# Successive mutations in a nanobody modelled against an anti-anti-sigma factor

The starting design was a 115-residue nanobody (VHH) that lay across a patch of β-strands and adjoining loops on the anti-anti-sigma regulatory factor of Methylogaea oryzae. All structures and binding outcomes described here were computed, and none was measured.

Target sequence: MGFIGRISKFESADKNTLFVRVHSRFDFRLQREFRAACHVRRYRRYVIDLGGIDCIDSAALGMLMLLYRHAGEDRRAIALIQCGSEVLEILRIARFGQFFEIAGLDAPGERSEDRSLCFAV

Starting nanobody sequence: QVQLVESGGGLVQAGGSLRLSCAASGFTDPILYVAWYRQAPGKEREWVAAIYIEPGSTKYADSVKGRFTISRDNAKNTVYLQMNSLKPEDTAVYYCYVLSDSQYWGQGTQVTVSA

A model of the two together, with the target as the first chain:
């Protein structure tokens, strides 16, 4: 009976937006849960809160790409928010800004050409 | 036309307080999420505090928890960041981020905390 969900979700009042928060680790173990949370129906907008994770692996990047396809391959359909600096660097190296709105990557501030070694595919 | 107007930045001594404002206007779609980010020179932009408009919950980065408070004035469609007990490491340009039909960034307001 000690099961605790690693993903929480919440639907907006107008039912057009799905909010999803990933707790602790965003890795291959979440494939079933993430699909069950995000692929039940098609929403106009997805808001994926990554503020609670300290790790993201290549399977998680793949899960995001599958969501991109599910959402109709629209860069504006999915927003990734609250990403920590290491997660942002991985997303930048993977060039995910072309598929997602990513808070912190699309900012008007200066971009430094720094390499991240956290994890890359 | 969508506008985000940030204000409240400035120079303050360590231990002092500032209140930042982000006034949003011209939105025809619901505002879903408002956050404050900051960027110090030579560093990457980092998330500081956020408010989810539904259900109104707030979240904070560990580095500011207990010192900063994000709040919203629904009548004025304005979000505030009350910053107390400021430290030199809080020195940065602070940006308002609004998520609605798209993402929108303010132009930033400078906060400088002198020792």
């Amino acid at each position: 009976m000690g099961f605790i969900g690693r993903i929480s979700k919440f639907e907006s009042a107008d039912k057009n937006t799905l909010f999803v928060r990933v707790h602790s680790r965003f890795d291959f173990r979440l494939q079933r849960e993430f699909r069950a949370a995000c692929h039940v129906r098609r929403y106009r907008r997805y808001v994926i809160d990554l503020g609670g994770i300290d790790c993201i692996d290549s399977a998680a990047l793949g899960m995001l790409m599958l969501l991109y396809r599910h959402a109709g391959e629209d860069r504006r359909a999915i927003a990734l928010i609250q990403c920590g600096s290491e997660v942002l660097e991985i997303l930048r190296i993977a060039r995910f800004g072309q598929f997602f709105e990513i808070a912190g990557l699309d900012a008007p501030g200066e971009r430094s050409e720094d390499r991240s070694l956290c994890f890359a595919v | 036309q969508v506008q985000l107007v940030e204000s409240g930045g400035g120079l303050v001594q360590a231990g002092g307080s500032l209140r930042l404002s982000c006034a949003a206007s011209g939105f025809t779609d619901p505002i879903l999420y408002v956050a404050w980010y900051r960027q110090a020179p030579g560093k990457e932009r980092e998330w500081v505090a956020a408010i989810y408009i539904e259900p109104g919950s707030t979240k904070y980065a560990d580095s500011v928890k207990g010192r900063f408070t994000i709040s919203r004035d629904n009548a004025k469609n304005t979000v505030y960041l009350q910053m107390n007990s400021l430290k030199p490491e809080d020195t940065a340009v602070y940006y308002c981020y609004v998520l609605s039909d798209s993402q929108y960034w303010g132009q930033g307001t400078q906060v400088t905390v002198s020792a």

Residues are numbered sequentially along each chain, not by an antibody scheme, and all mutations belong to the binder. Its Leu32 and Tyr33 (CDR1) and Tyr52 (CDR2) together covered the target's Phe19, Ile81 and Gln82. CDR3 placed Leu99 against the target's Arg45, Val47 and Ala79, and Ser102 and Gln103 beside the target's Glu101. The binder's framework added contacts with target Gln82 and the loop beginning at target Ala103. This design was the initial running best.

## Trial 1: P55E and Q103S

In CDR2, Pro55 rested on the target's Phe10, while Gln103 in CDR3 lay against target Glu101 and Asp106, hydrogen-bonding to the latter. The P55E/Q103S variant was predicted to gain affinity and became the running best. Glu55 formed a salt bridge with target Arg21, and Ser103 hydrogen-bonded to target Glu101 through both backbone and side chain. Either could explain the gain, since each gave a charged target residue a complementary partner.

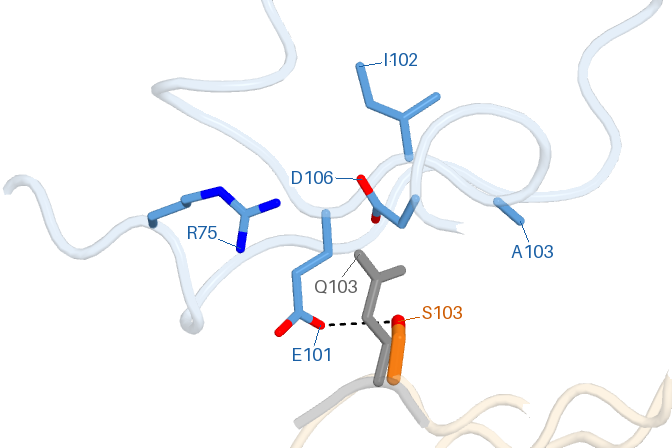
Q103S near target Glu101, Ala103 and Asp106, with the old side chain gray, the new one orange and target residues blue. In every panel, a dashed line is a polar contact in that particular model; the text counts only contacts that most of the models share.

## Trial 2: Y33F and D101S

Tyr33 contacted the target's Ile81 and Gln82 and hydrogen-bonded to the glutamine; Asp101 in CDR3 made a backbone hydrogen bond to target Arg45. The Y33F/D101S variant was modelled as binding far less tightly and was discarded. Ser101 kept the backbone bond, whereas Phe33 kept only its packing. The missing hydroxyl was a plausible cause, although hydrogen bonds from CDR3 to target Glu101 also disappeared.

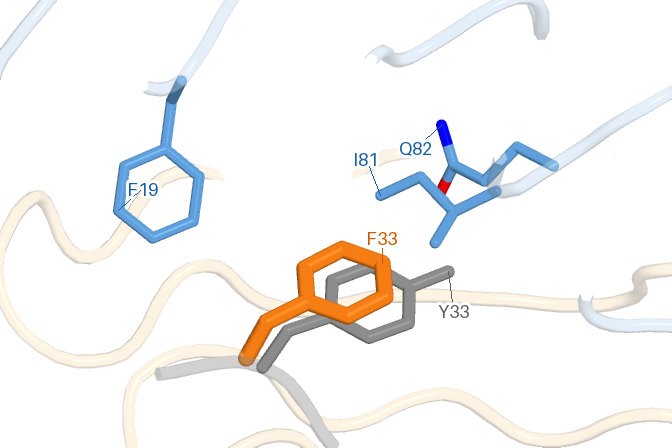
Y33F beside target Phe19, Ile81 and Gln82.

## Trial 3: L32M and Y97F

Leu32 lay against the target's Thr17 and Phe19, and Tyr97 in CDR3 against target Ala103. With L32M and Y97F, the predicted complex seemed far looser, and neither was retained. The variant could not be placed reliably, and the earlier contacts did not explain so large an effect from such conservative changes.

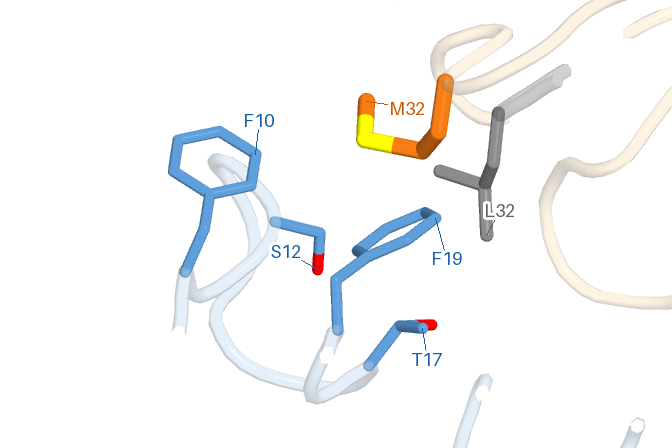
L32M among target Phe10, Ser12, Thr17 and Phe19.

## Trial 4: Y33F and L99F

Tyr33 supplied its hydrogen bond to the target's Gln82, and Leu99 touched target Val47 and Ala79. The computed verdict on Y33F with L99F was much worse, leaving the running best unchanged. No dependable binding mode emerged. A rigid ring may have been too bulky at position 99, but the loss of the Tyr33 hydroxyl could equally have been responsible.

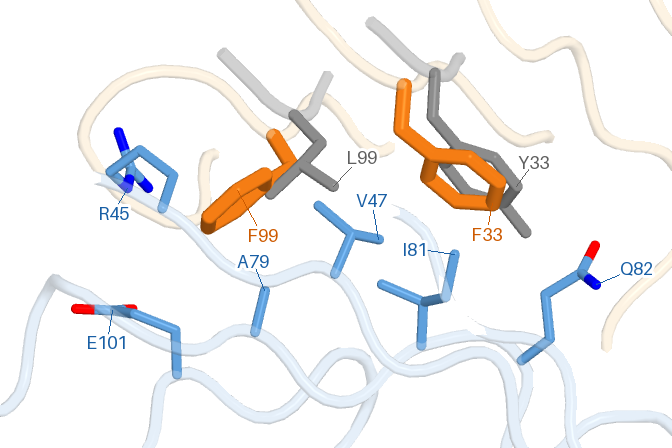
L99F and Y33F with target Arg45, Val47, Ala79, Ile81 and Gln82.

## Trial 5: L99T and S102T

Both mutations fell in CDR3, where Leu99 met the target's Val47 and Ala79 and Ser102 hydrogen-bonded to target Glu101. The L99T/S102T variant looked like a better binder in the prediction and became the running best. Thr99 exchanged nonpolar packing for a hydrogen bond to target Arg45, while Thr102 preserved the serine's bond. The binder's framework residues Tyr37 and Arg45 also gained hydrogen bonds to the target backbone, so the benefit may have come partly from better overall seating.

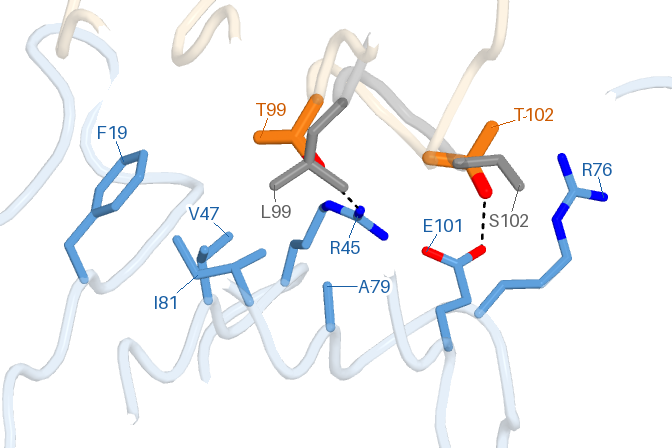
L99T and S102T near target Arg45, Val47, Ala79 and Glu101.

## Trial 6: D29Y and S103K

Asp29 in CDR1 formed a salt bridge with the target's Arg44, and Ser103 hydrogen-bonded to target Arg45 and Glu101. For D29Y with S103K, predicted affinity fell sharply, and the pair was dropped. The variant's position on the target was uncertain. Tyrosine could not sustain the salt bridge, and lysine probably brought unwelcome length and positive charge close to target Arg45.

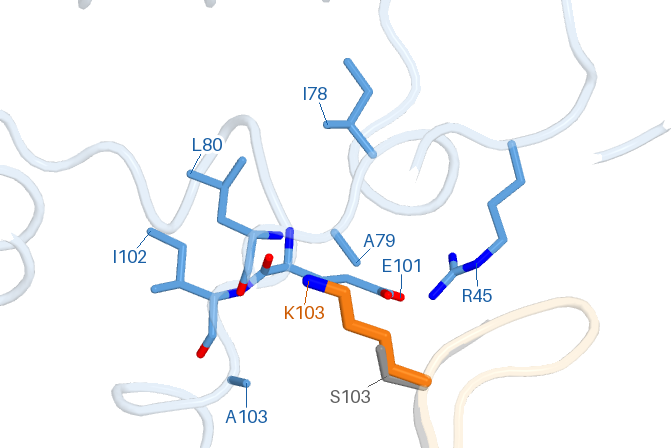
S103K near target Arg45, Ala79 and Glu101, with the variant superimposed on the earlier design's pose.

## Trial 7: Y52R and S100D

Tyr52 contacted the target's Phe10, Phe19 and Arg21 and hydrogen-bonded to target Asp49; Ser100 in CDR3 only grazed target Arg45. The Y52R/S100D variant was expected to lose much of its affinity and was set aside. It had no convincing placement. Arginine likely suited the phenylalanines poorly and risked repulsion from target Arg21, though a contribution from S100D could not be excluded.

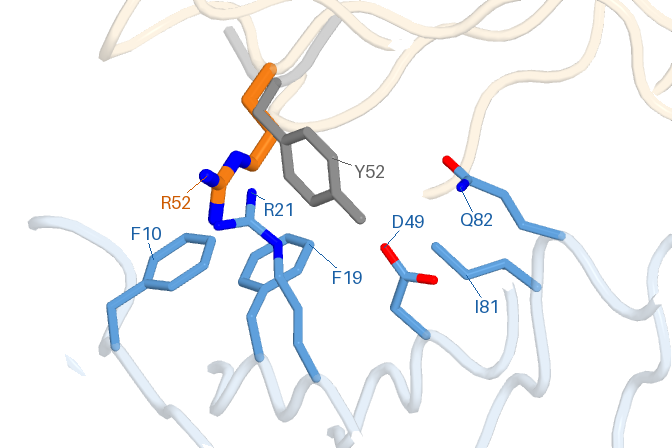
Y52R among target Phe10, Phe19, Arg21 and Asp49, with the variant overlaid on the earlier design's pose.

## Trial 8: Y33W and Y52I

These two tyrosines shared the target's Phe19, with Tyr33 hydrogen-bonded to target Gln82 and Tyr52 to target Asp49. The Y33W/Y52I variant bound far less tightly in the model and was not kept. The nanobody shifted: Trp33 lay against target Asp49, Ile81 and Gln82 without a hydrogen bond, and Ile52 merely brushed target Arg21. Neither still covered target Phe19, suggesting that hydrophobicity could not substitute for shape.

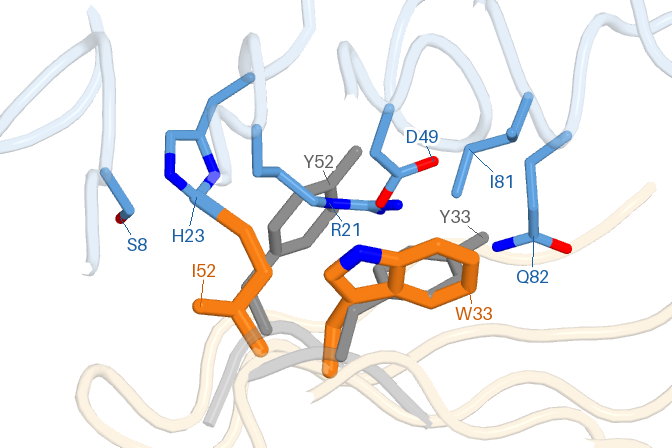
Y52I and Y33W near target Arg21, Asp49, Ile81 and Gln82, with the old binder superimposed on the new pose.

## Trial 9: S57E and T102E

Ser57 in CDR2 made slight contact with the target's Arg21, and Thr102 hydrogen-bonded to target Glu101. With S57E and T102E, the computed complex seemed more loosely bound, so the running best stood. Glu57 and Glu102 nevertheless formed salt bridges with target Arg21 and Arg76, respectively. These may have been outweighed by the loss of the threonine's bond and of the bond from binder Tyr37 to target Gln82, together with a new close approach between binder Asp29 and the like-charged target Asp14.

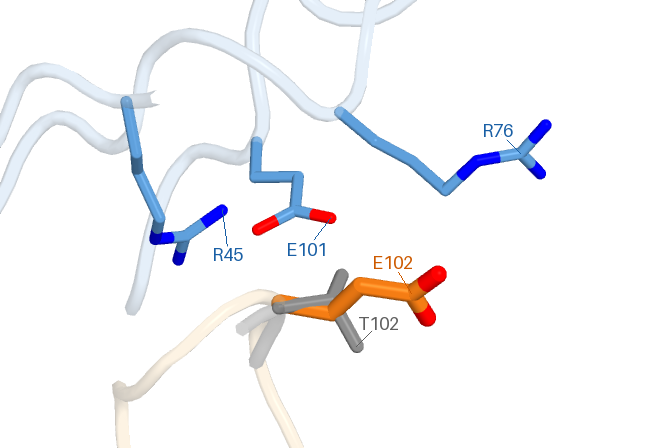
T102E beside target Arg45, Arg76 and Glu101.

## Trial 10: P30Y and S103L

Pro30 in CDR1 scarcely reached the target's Asp14, whereas Ser103 hydrogen-bonded to target Arg45 and Glu101. P30Y with S103L was predicted to be much worse and was discarded. No trustworthy arrangement of the complex was found. Leucine lacked a hydroxyl for these charged partners, and removing the proline may also have loosened CDR1.

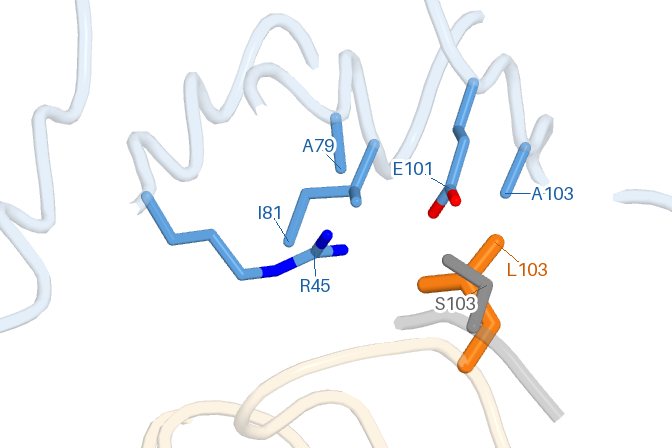
S103L near target Arg45, Ala79, Ile81 and Glu101.

## Trial 11: Y33F and Y52K

Tyr33 and Tyr52 both lay on the target's Phe19 and hydrogen-bonded to target Gln82 and Asp49, respectively. The modelled Y33F/Y52K variant looked like a far poorer binder and was not carried forward. Its orientation remained unresolved. Besides removing the Tyr33 hydroxyl, the pair replaced a ring with a positive charge near target Arg21, a probable liability shared with Y52R.

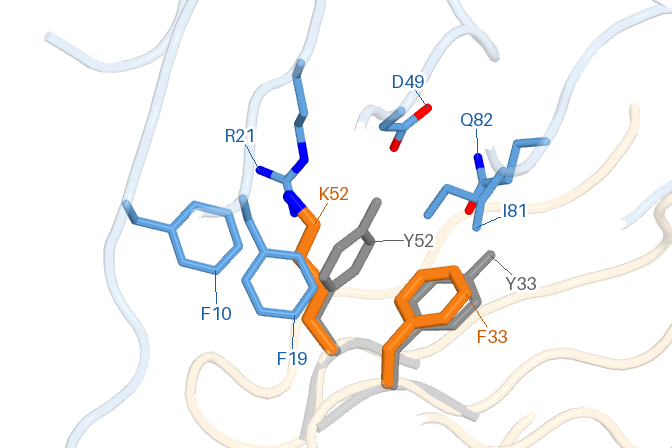
Y52K and Y33F near target Phe19, Arg21, Asp49 and Gln82, with the variant placed on the earlier design's pose.

## Trial 12: Y33F and A50I

Ala50 in CDR2 lightly touched the target's Gln82, the hydrogen-bond partner of Tyr33. For Y33F with A50I, computed affinity dropped steeply, and the running best remained. The variant could not be positioned with confidence. Isoleucine may have crowded the glutamine just as phenylalanine deprived it of a polar partner.

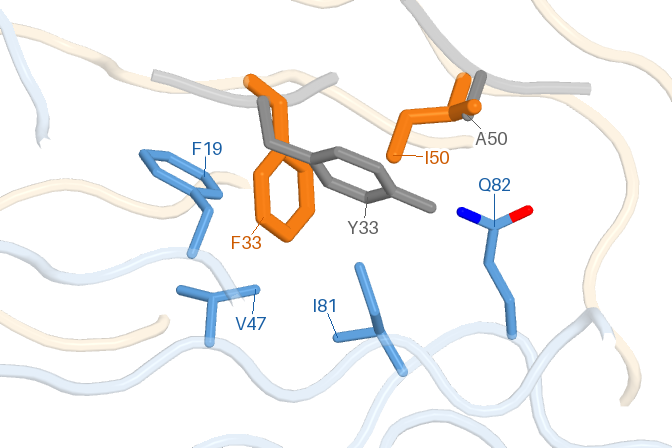
Y33F and A50I with target Phe19, Val47, Ile81 and Gln82.

## Trial 13: T102Y and S103K

Thr102 and Ser103 both hydrogen-bonded to the target's Glu101, and the serine also to target Arg45. The T102Y/S103K variant was predicted to lose substantial affinity and was dropped. No well-defined complex resulted. Although lysine could in principle pair with glutamate, these much longer side chains probably could not reproduce the close fit of the small hydroxyl residues.

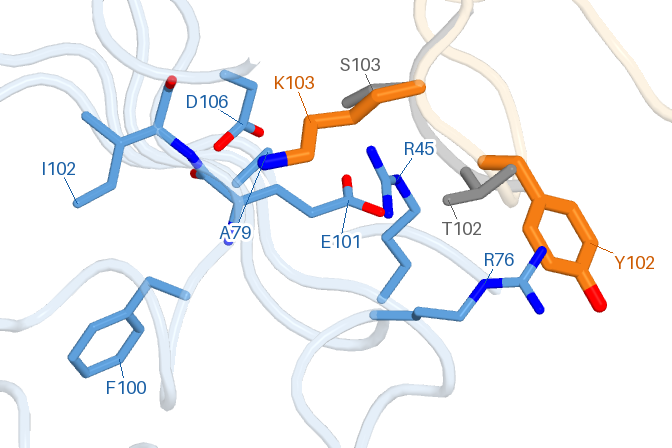
S103K and T102Y near target Arg45, Arg76 and Glu101, with the variant overlaid on the earlier design's pose.

## Trial 14: Y33F and D101S

This pair was tried again, now with threonines at positions 99 and 102. Tyr33 still hydrogen-bonded to the target's Gln82, while Asp101 only skimmed target Arg44, Arg45 and Arg76. The variant was computed to bind far less tightly and was discarded. Ser101 remained peripheral, but Phe33 lost the hydrogen bond and the contact with target Phe19. This pointed towards position 33, although the aspartate's charge might also have mattered near the arginines.

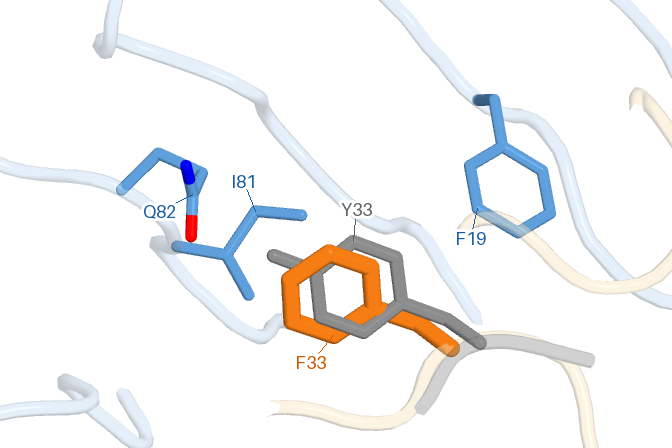
Y33F alongside target Phe19, Ile81 and Gln82.

## Trial 15: S57T and Y97A

Ser57 lay just within reach of the target's Arg21, and Tyr97 rested against target Ile81 and Ala103. With S57T and Y97A, the predicted association seemed much weaker, and neither was kept. The variant lacked a reliable binding geometry. Truncating the tyrosine was the likelier cause, since it removed both the ring and the hydroxyl, the latter also absent in Y97F.

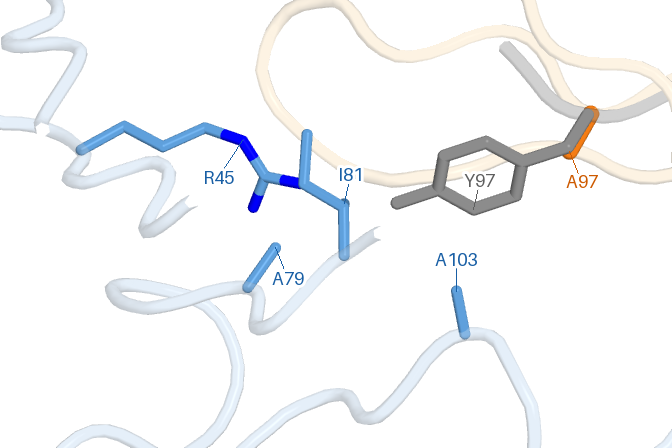
Y97A near target Ile81 and Ala103, with the variant superimposed on the earlier design's pose.

## Trial 16: Y52F and T99I

Tyr52 touched the target's Phe10, Phe19 and Arg21 and hydrogen-bonded to target Asp49; Thr99 hydrogen-bonded to target Arg45. The prediction for Y52F with T99I was better, and this variant became the running best. Phe52 lay against target Phe10, Phe19, Ile81 and Gln82, and Ile99 against target Val47. Improved nonpolar packing at one or both sites apparently outweighed the lost hydrogen bonds and the loss of the salt bridge between binder Asp29 and target Arg44.

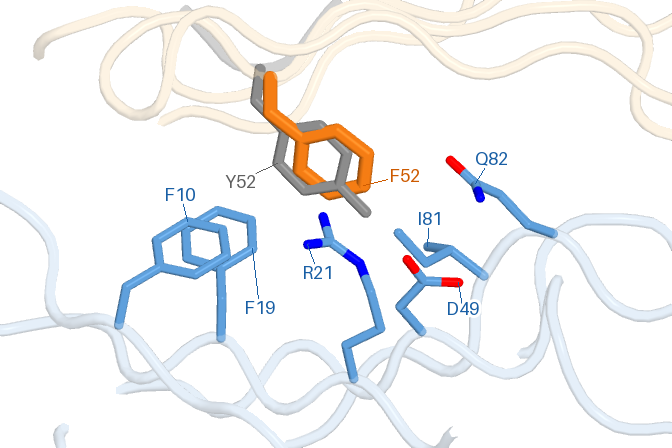
Y52F among target Phe10, Phe19, Asp49, Ile81 and Gln82.

## Trial 17: L32Y and K59L

Leu32 contacted the target's Ser12, Thr17 and Phe19, and Lys59 in CDR2 lay against target Arg21 despite their like charges. The L32Y/K59L variant looked like a far worse binder in the model and was set aside. Tyr32 gained a hydrogen bond to target Asp14 but left target Thr17, and Leu59 made only glancing contacts. Binder Tyr33 lost target Phe19, and binder Glu55 lost its salt bridge, disturbances that probably exceeded any relief of charge repulsion.

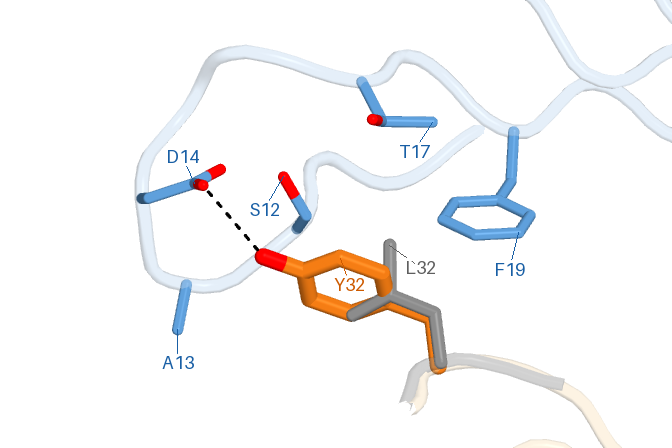
L32Y beside target Ser12, Asp14, Thr17 and Phe19.

## Trial 18: L32Y and Y33R

Leu32 and Tyr33 jointly covered the target's Phe19, with the tyrosine extending to target Ile81 and Gln82. For L32Y with Y33R, predicted affinity fell markedly, and the running best was retained. No credible placement was obtained. Enlarging one residue while putting a flexible, charged chain in place of its neighbour probably spoiled their fit to this largely nonpolar patch.

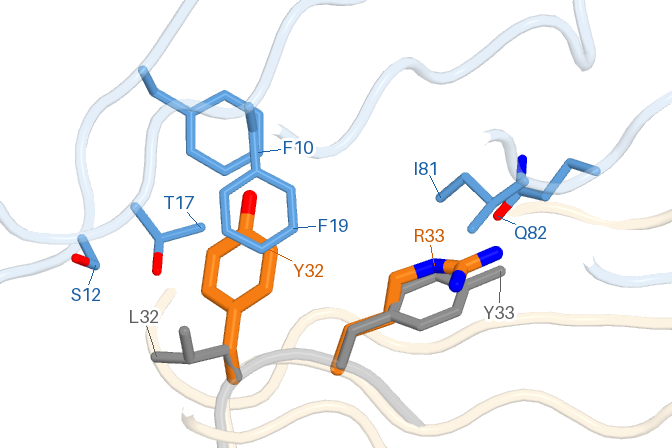
L32Y and Y33R near target Thr17, Phe19, Ile81 and Gln82, with the variant laid over the earlier design's pose.

## The resulting design and the target's preferences

The best design came from trial 16 and differed from the start by Y52F, P55E, L99I, S102T and Q103S. It had a confidently modelled interface and was predicted to bind far better than the starting nanobody.

Final nanobody sequence: QVQLVESGGGLVQAGGSLRLSCAASGFTDPILYVAWYRQAPGKEREWVAAIFIEEGSTKYADSVKGRFTISRDNAKNTVYLQMNSLKPEDTAVYYCYVISDTSYWGQGTQVTVSA

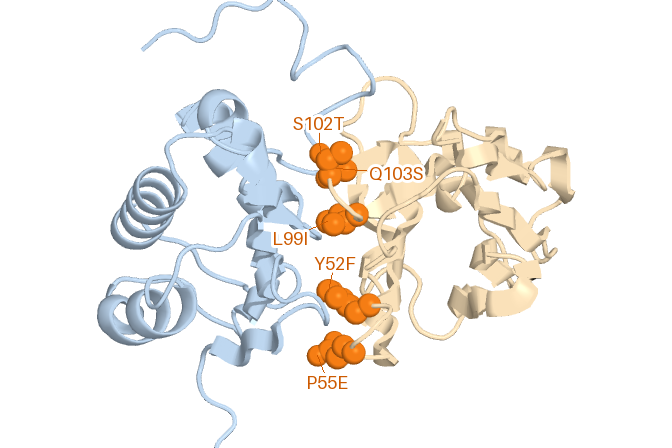
The final complex, with the target pale blue, the binder pale orange and side chains that differ from the start shown as orange spheres.

Because mutations were always paired, preferences at single positions remained inferences. The predictions favored close coverage of the target's Phe10, Phe19, Val47 and Ile81, using leucine at binder position 32, tyrosine at 33, phenylalanine at 52 and the compact, branched isoleucine at 99. The hydroxyl of Tyr33 appeared valuable as a partner for target Gln82, whereas that of Tyr52 was dispensable. Binder Tyr97 and the framework's Tyr37 and Trp105 extended the interface over target Ala103.

Around this core, the predictions favored glutamate at binder position 55 opposite target Arg21, serine at 103 between target Arg45 and Glu101, and a small hydroxyl residue at 102. In the final model, binder Glu44 also paired with target Arg92. Variants fared poorly when they replaced Leu32, Tyr33 or Tyr97, put a positive charge at 52, or introduced long or bulky side chains at 102 and 103. Additional salt bridges were not favored when they came at the expense of established contacts.